The starting design was a 114-residue nanobody set against a bacterial toxin, or possibly one domain of it. Everything said here about structures and binding comes from computational prediction, not measurement.

Target sequence: MRYQVSVQFEFDPGKSDSNKTKHGINFVEAQALWKSKHVLLGAKGALEKRYLIIGRIGGEYWSAIITYRGAAIRIISVRKSTAIEIEAYAKIAG

Starting nanobody: QVQLVESGGGLVQVGGSLRLSCVVSGSVSIYGAIGWYRQAPGKRREMVADIFADGVTDYAGSVKGRFTISRDNAKKTSYLQMNNVKPEDTGVYYCRLLGYASYWGQGTQVTVSS

Residues are numbered sequentially along each chain, not by an antibody scheme.

All three of the binder's CDR loops met the target. In CDR1, Tyr31 lay against the target's Lys37, Val39, Ile92 and Ala93, and made a backbone-to-backbone hydrogen bond with Leu40. In CDR2, Phe52 covered the target's strand residues Leu40, Leu41, Gly42 and Tyr51. Nearby, the binder's Ala53 touched the target's Ile92, Asp54 touched its Leu41, and Asp50 and Asp58 formed salt bridges with its Lys49.

In CDR3, Leu98, Ser102 and the backbone of Gly99 gathered around the target's Tyr68, while Tyr100 reached its Val7, Trp34 and His38. The framework's Gln106 met the target's Met1. Each design below changed the binder and was compared with the current lead, initially this sequence.

Design 1, p.Tyr31Trp + p.Gly32Ala, lowered the predicted affinity. Tyr31 had been well surrounded by the target, while its CDR1 neighbor Gly32 only grazed the target's Leu40. The variant had no reliable docked position. Both changes added bulk, so crowding is plausible, but neither can be singled out.

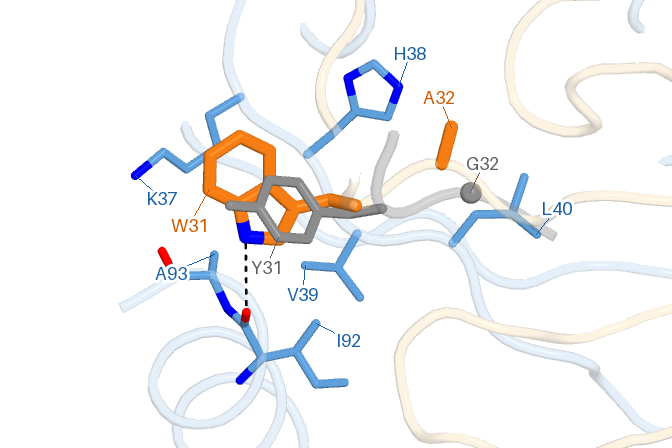
Close-up of p.Tyr31Trp + p.Gly32Ala near the target's Lys37, Val39, Leu40 and Ile92, with old side chains in gray, new ones in orange and target residues in blue. The close-ups each come from a single predicted structure, whose polar contacts are dashed; a bond that most other predictions lack is treated as absent in the text.

For design 2, p.Gly32Arg, predicted binding moved downward. A long, charged side chain replaced the glycine beside the target's Leu40, and the complex could no longer be modelled with confidence. Glycine may have mattered for its small size or for the backbone shapes it allows.

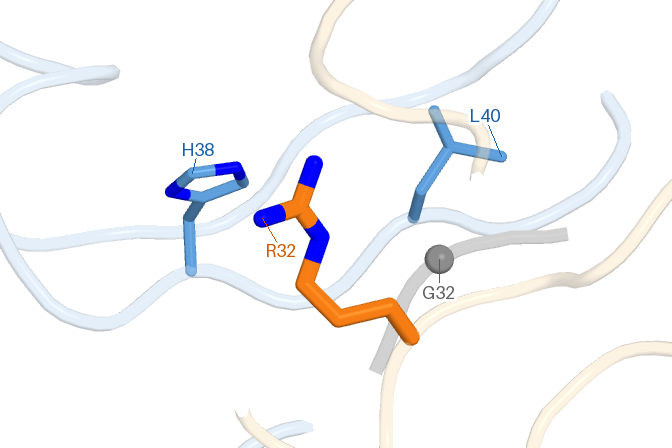
The p.Gly32Arg change beside the target's His38 and Leu40.

With p.Gly32Ser + p.Ala53Val installed, design 3 was predicted to be an inferior binder. Ala53 had rested on the target's Ile92, and Gly32 had skimmed its Leu40. Although both enlargements were modest, no dependable binding mode emerged to show which was less well tolerated.

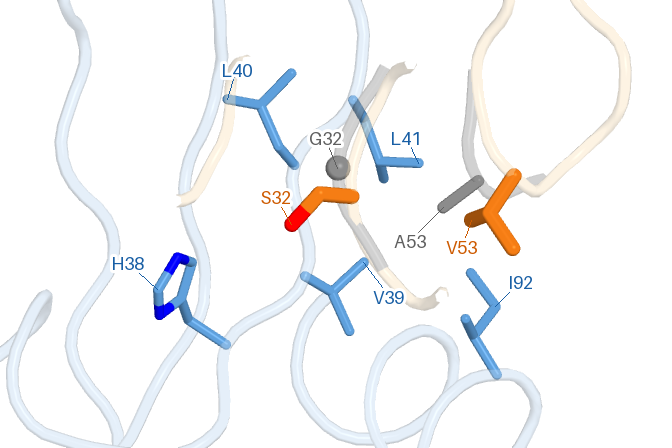
The p.Gly32Ser + p.Ala53Val changes near the target's Val39, Leu40, Leu41 and Ile92.

With p.Tyr31Asn + p.Ala101Gly in design 4, the modelled association seemed to hold. Asn31 gave up the tyrosine's contacts with the target's Lys37, Val39 and Ala93, but kept Ile92 and the backbone bond to Leu40. Position 101 in CDR3 stayed at the fringe of the interface. This suggests the ring at 31 was dispensable in this pairing. With no gain, the starting design remained the current lead.

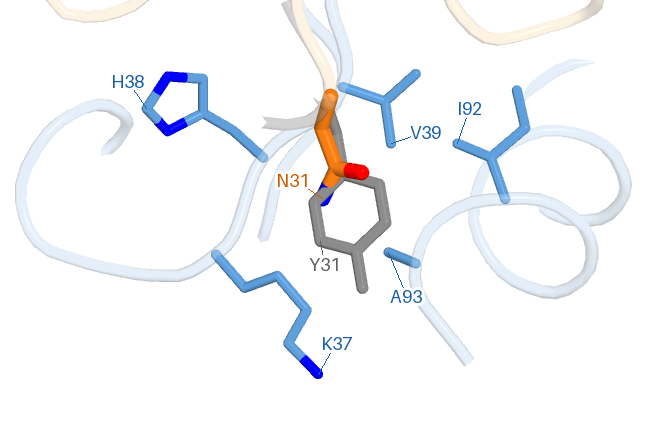
The p.Tyr31Asn change among the target's Lys37, Val39, Ile92 and Ala93.

Design 5, p.Tyr31Ile + p.Asp54Asn, had an unfavorable predicted effect. It put a branched side chain in the tyrosine's place and removed the charge beside the target's Leu41. The binder's placement became uncertain, leaving no new contacts to explain the loss.

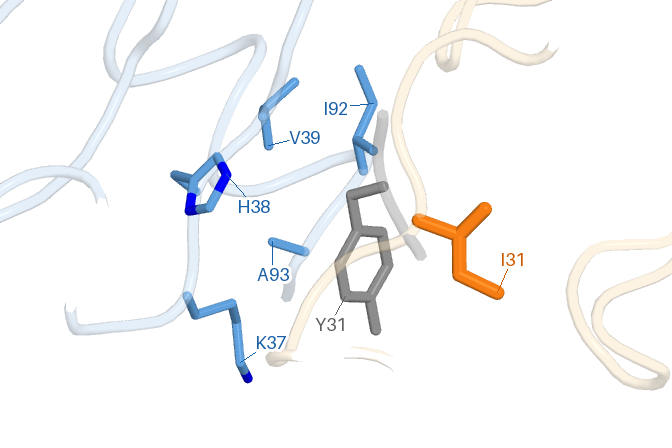
The p.Tyr31Ile change laid onto the earlier design's pose, near the target's Lys37, Val39 and Ile92.

The computed verdict on design 6, p.Arg96Ser + p.Tyr100Pro, was that binding worsened. In CDR3, Arg96 had only brushed the target's Tyr68 and Gly70, whereas Tyr100 had pressed on Val7, Trp34 and His38 and bonded to His38 through its backbone. No convincing complex formed. Proline restricts the backbone and lacks an amide hydrogen, which could have disturbed the loop, though losing the arginine may also have mattered.

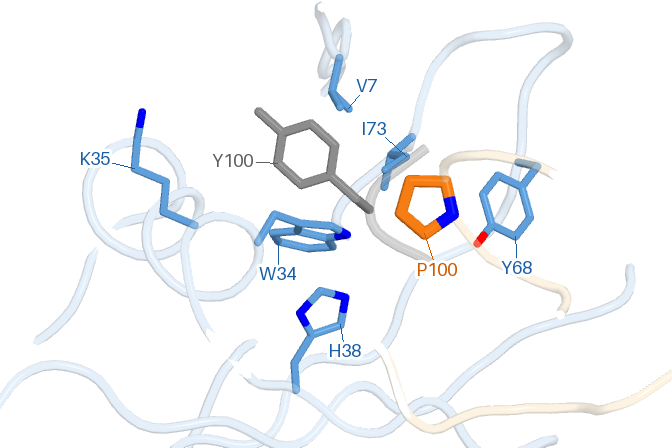
The p.Tyr100Pro change near the target's Val7, Trp34 and His38.

Design 7, p.Ser29Thr + p.Tyr103Gly, reduced the expected affinity. Ser29 in CDR1 had made no lasting target contact, and Tyr103 in CDR3 had scarcely reached the target's Val5, yet the variant could not be docked reliably. The contacts do not explain this, though the tyrosine might have supported the binder's own loop.

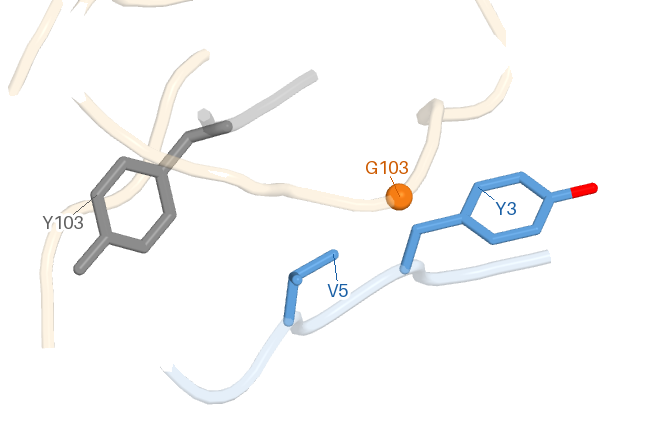
The p.Tyr103Gly change laid onto the earlier design's pose, beside the target's Tyr3 and Val5.

For design 8, p.Leu98Phe + p.Tyr100Asn, predicted binding showed no real movement. Phe98 kept the leucine's contacts with the target's Tyr51 and Tyr68 and added Leu40. Asn100 retained only Val7, letting go of Trp34 and His38. A gain and a loss may have cancelled, or both may have been small. Neither change was kept.

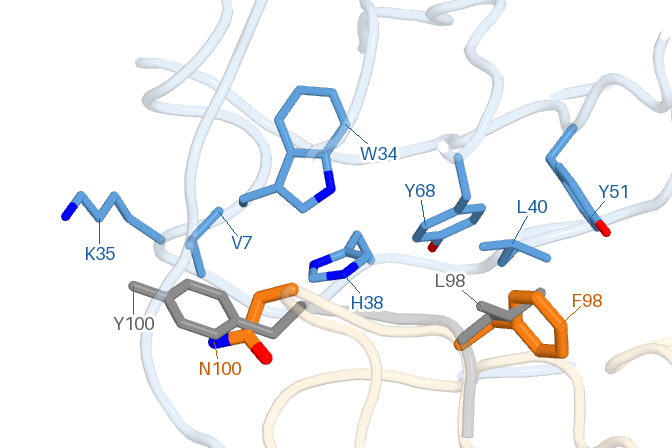
The p.Leu98Phe + p.Tyr100Asn changes among the target's Val7, Trp34, His38, Leu40, Tyr51 and Tyr68.

Carrying p.Ser27Arg + p.Phe52Tyr, design 9 was predicted to be a far superior binder. Position 27 in CDR1 had no stable target contact before or after. Tyr52 left the target's Leu40 but stayed on Leu41, Gly42 and Tyr51, and gained a hydrogen bond to Lys49. The binder's Ala53 also picked up a backbone bond with Leu40.

Tyrosine suits a spot where a nonpolar surface borders a charged group, offering both a ring and a hydroxyl. That is a plausible reading, although the two changes were not separated. Both were carried forward as the current lead.

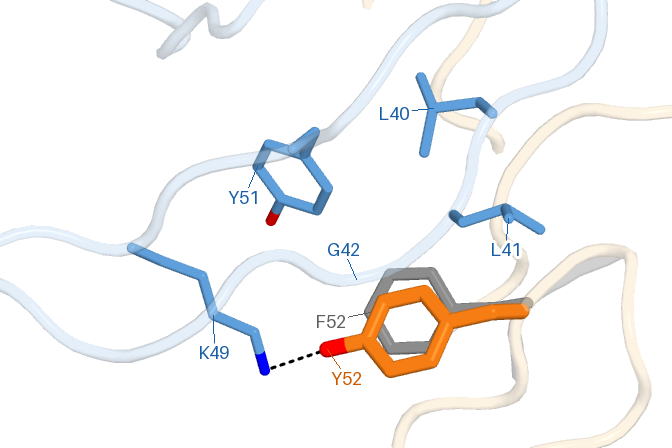
The p.Phe52Tyr change against the target's Leu40, Leu41, Gly42, Lys49 and Tyr51.

With p.Gly99Asp + p.Tyr100Ile in design 10, the modelled association seemed to improve. Asp99 preserved the glycine's backbone bond to the target's Tyr68, and now also touched and hydrogen-bonded to His38. Ile100 covered the target's nonpolar Val7 and Trp34, as the tyrosine had. Elsewhere, the binder's Asp50 lost its salt bridge to Lys49. The new hold on His38 may have helped, but the credit belongs to the pair, which became part of the current lead.

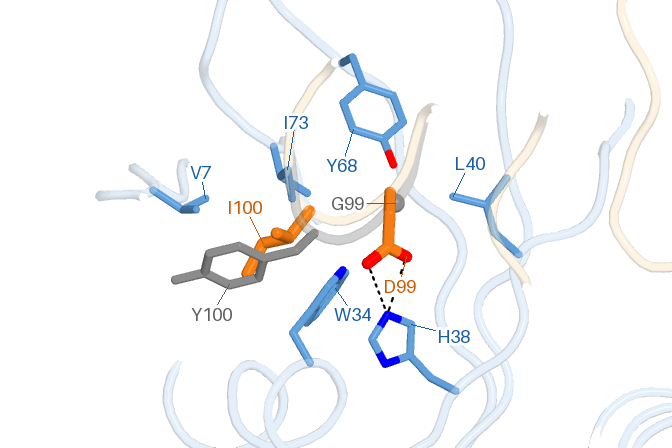
The p.Gly99Asp + p.Tyr100Ile changes near the target's Val7, Trp34, His38 and Tyr68.

The predicted effect of design 11, p.Ala53Trp + p.Leu98Phe, was strongly unfavorable. Ala53 had sat on the target's Ile92 and Leu98 on its Tyr51 and Tyr68, but the variant found no trustworthy fit. Since Phe98 had been accommodated in design 8, suspicion falls on the bulky tryptophan, though the surrounding sequence differed.

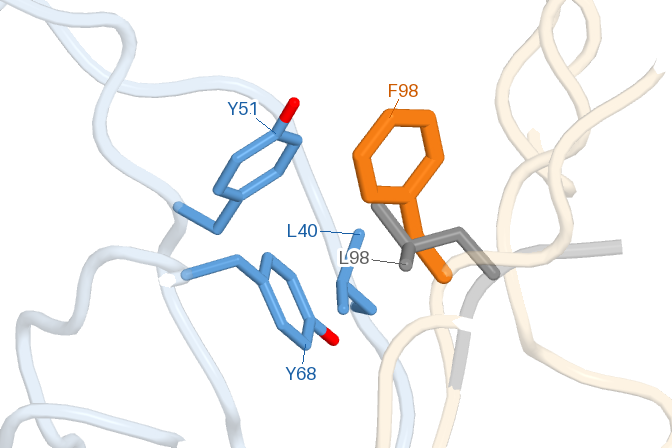
The p.Leu98Phe change beside the target's Leu40, Tyr51 and Tyr68.

In design 12, p.Gly32Tyr, computed binding worsened. The tyrosine found no steady partner, losing even the glycine's light touch on the target's Leu40. The binder's Asp50 regained its salt bridge, but Asp99 no longer lay against the target's His38. As with the earlier replacements here, a side chain may have upset the local backbone while offering nothing in return.

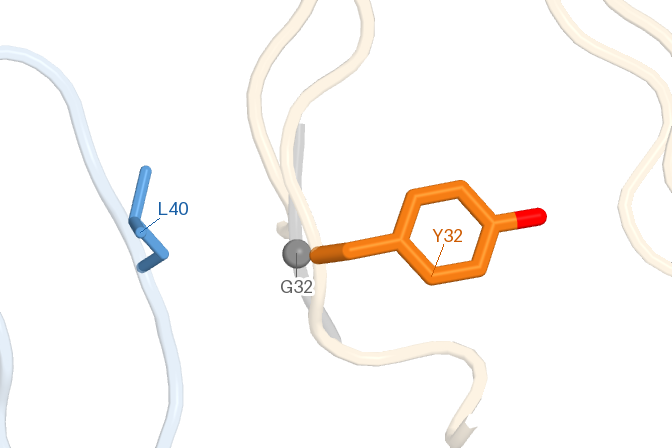
The p.Gly32Tyr change with the target's Leu40.

Design 13, p.Asp54Glu, lowered the predicted affinity. The longer acid still touched the target's Leu41 and added a hydrogen bond to the backbone of Gly42, but the binder's Tyr52 lost contact with Leu41. The extra reach may have come at the expense of its neighbor's fit.

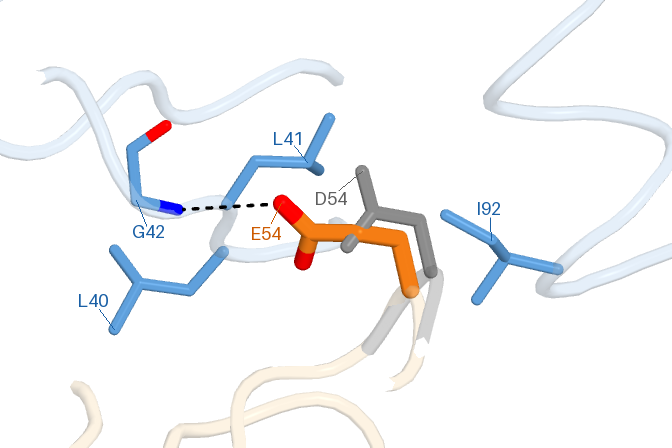
The p.Asp54Glu change near the target's Leu41 and Gly42.

For design 14, p.Tyr52Ser, predicted binding moved sharply downward. Serine touched the target's Leu41 and bonded to the backbone of Gly42, but lost the packing on Gly42, Lys49 and Tyr51 and the hydrogen bond to Lys49. The Asp50 salt bridge returned without rescuing it. A hydroxyl alone was apparently no substitute for the ring's surface and reach.

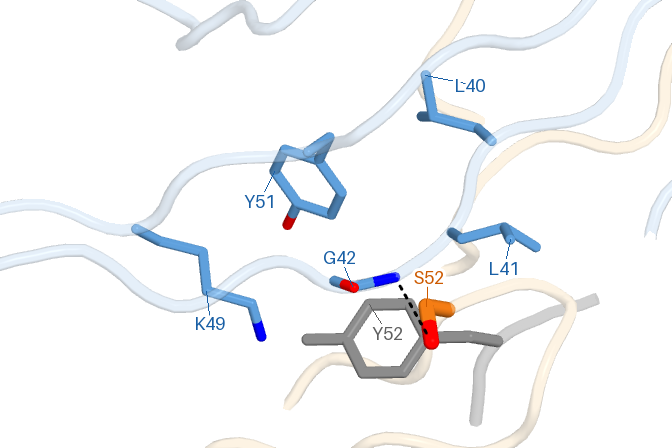
The p.Tyr52Ser change near the target's Leu41, Gly42, Lys49 and Tyr51.

With p.Asp54Thr installed, design 15 was expected to be a far inferior binder. Threonine touched the target's Leu41 just as aspartate had, while the binder's Tyr52 stopped packing on Lys49. That small shift hardly explains so large a drop. Since glutamate also fell short, aspartate's particular shape may have mattered along with its charge.

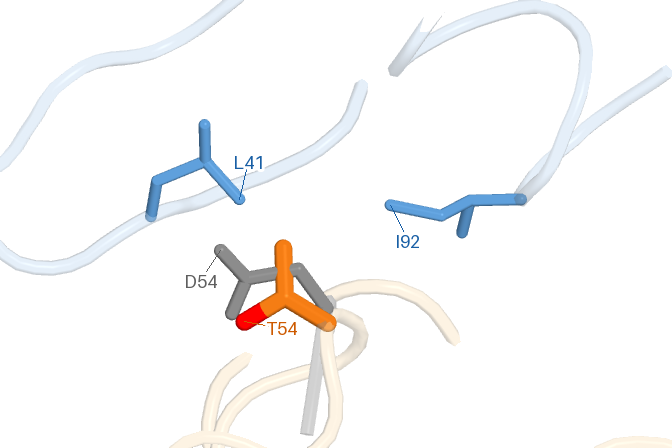
The p.Asp54Thr change beside the target's Leu41 and Ile92.

With p.Ile100Trp in design 16, the modelled association seemed to deteriorate. Tryptophan kept the contacts with the target's Val7 and Trp34 and extended to Phe9. Touching more of the target did not help, and the contacts give no clear reason, although so large a ring might have been awkward to seat.

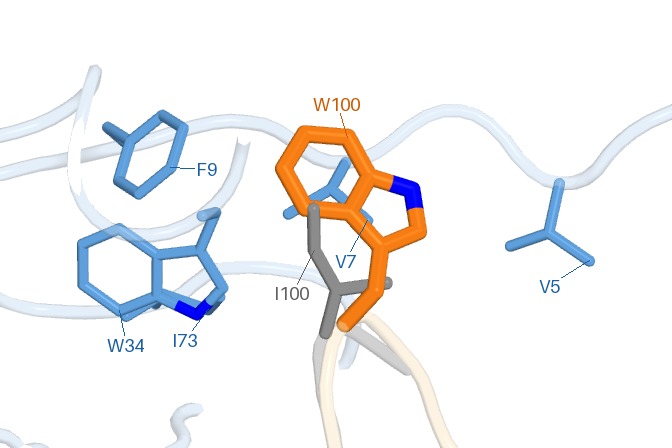
The p.Ile100Trp change among the target's Val7, Phe9 and Trp34.

Design 17, p.Asp99Tyr, had a favorable predicted effect. Tyr99 kept the backbone bond to the target's Tyr68 and the packing and hydrogen bonding with His38, and added a bond to the His38 backbone. The binder's Ile100 traded Trp34 for His38 and Asp50 recovered its salt bridge, while Tyr31 lost Ile92 and Tyr52 lost its packing on Lys49. A longer polar aromatic seems to have engaged the histidine more fully than aspartate did. This became the current lead.

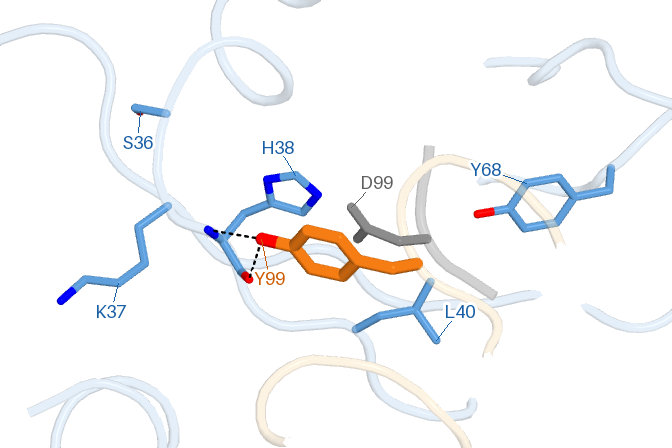
The p.Asp99Tyr change near the target's Lys37, His38, Leu40 and Tyr68.

The computed verdict on design 18, p.Ala33Ile + p.Ala53Val, was that binding worsened greatly. In CDR1, Ala33 had only skirted the target's Leu40, whereas Ile33 pressed on Leu40 and Tyr51. Val53 stayed on the target's Ile92. The contacts alone do not account for the drop, though two branched side chains may have crowded the interface.

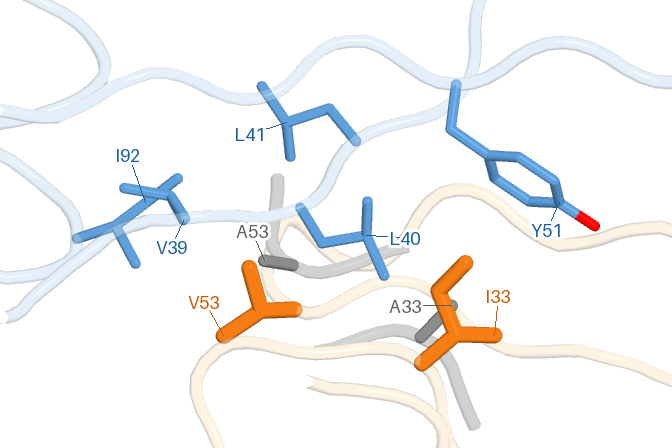
The p.Ala33Ile + p.Ala53Val changes near the target's Leu40, Tyr51 and Ile92.

The best overall was design 17, which differed from the start by p.Ser27Arg + p.Phe52Tyr + p.Gly99Tyr + p.Tyr100Ile. It had a confidently modelled interface and was predicted to bind far better than the starting nanobody.

Final sequence: QVQLVESGGGLVQVGGSLRLSCVVSGRVSIYGAIGWYRQAPGKRREMVADIYADGVTDYAGSVKGRFTISRDNAKKTSYLQMNNVKPEDTGVYYCRLLYIASYWGQGTQVTVSS

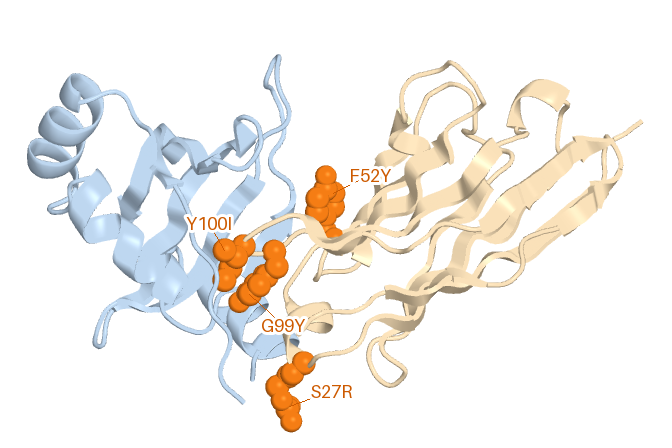
The whole final complex, with the target in pale blue, the binder in pale orange and the side chains that differ from the start as orange spheres.

For this target, the predictions favored tyrosines that both pack and hydrogen-bond: one at binder position 52, covering the target's Leu41, Gly42 and Tyr51 and reaching Lys49, and one at 99, engaging His38. Around them, the best model kept Tyr31's backbone paired with the target's Leu40, Asp50 and Asp58 facing its Lys49, and Leu98 against its Tyr51 and Tyr68. Aspartate was preferred at 54, and isoleucine outdid tryptophan at 100, beside the target's Val7. Arg27 came along without a demonstrated role.

The predictions argued against any replacement tried for Gly32, against shrinking Tyr52, and against glutamate or threonine at 54. Enlarging Ala33 or Ala53, putting proline at 100 and stripping Tyr103 also warrant caution, though each was tried only alongside another change. Extra contacts were not enough by themselves: the models favored residues that stayed small at 32, 33 and 53, with polar aromatic side chains reaching the target's Lys49 and His38.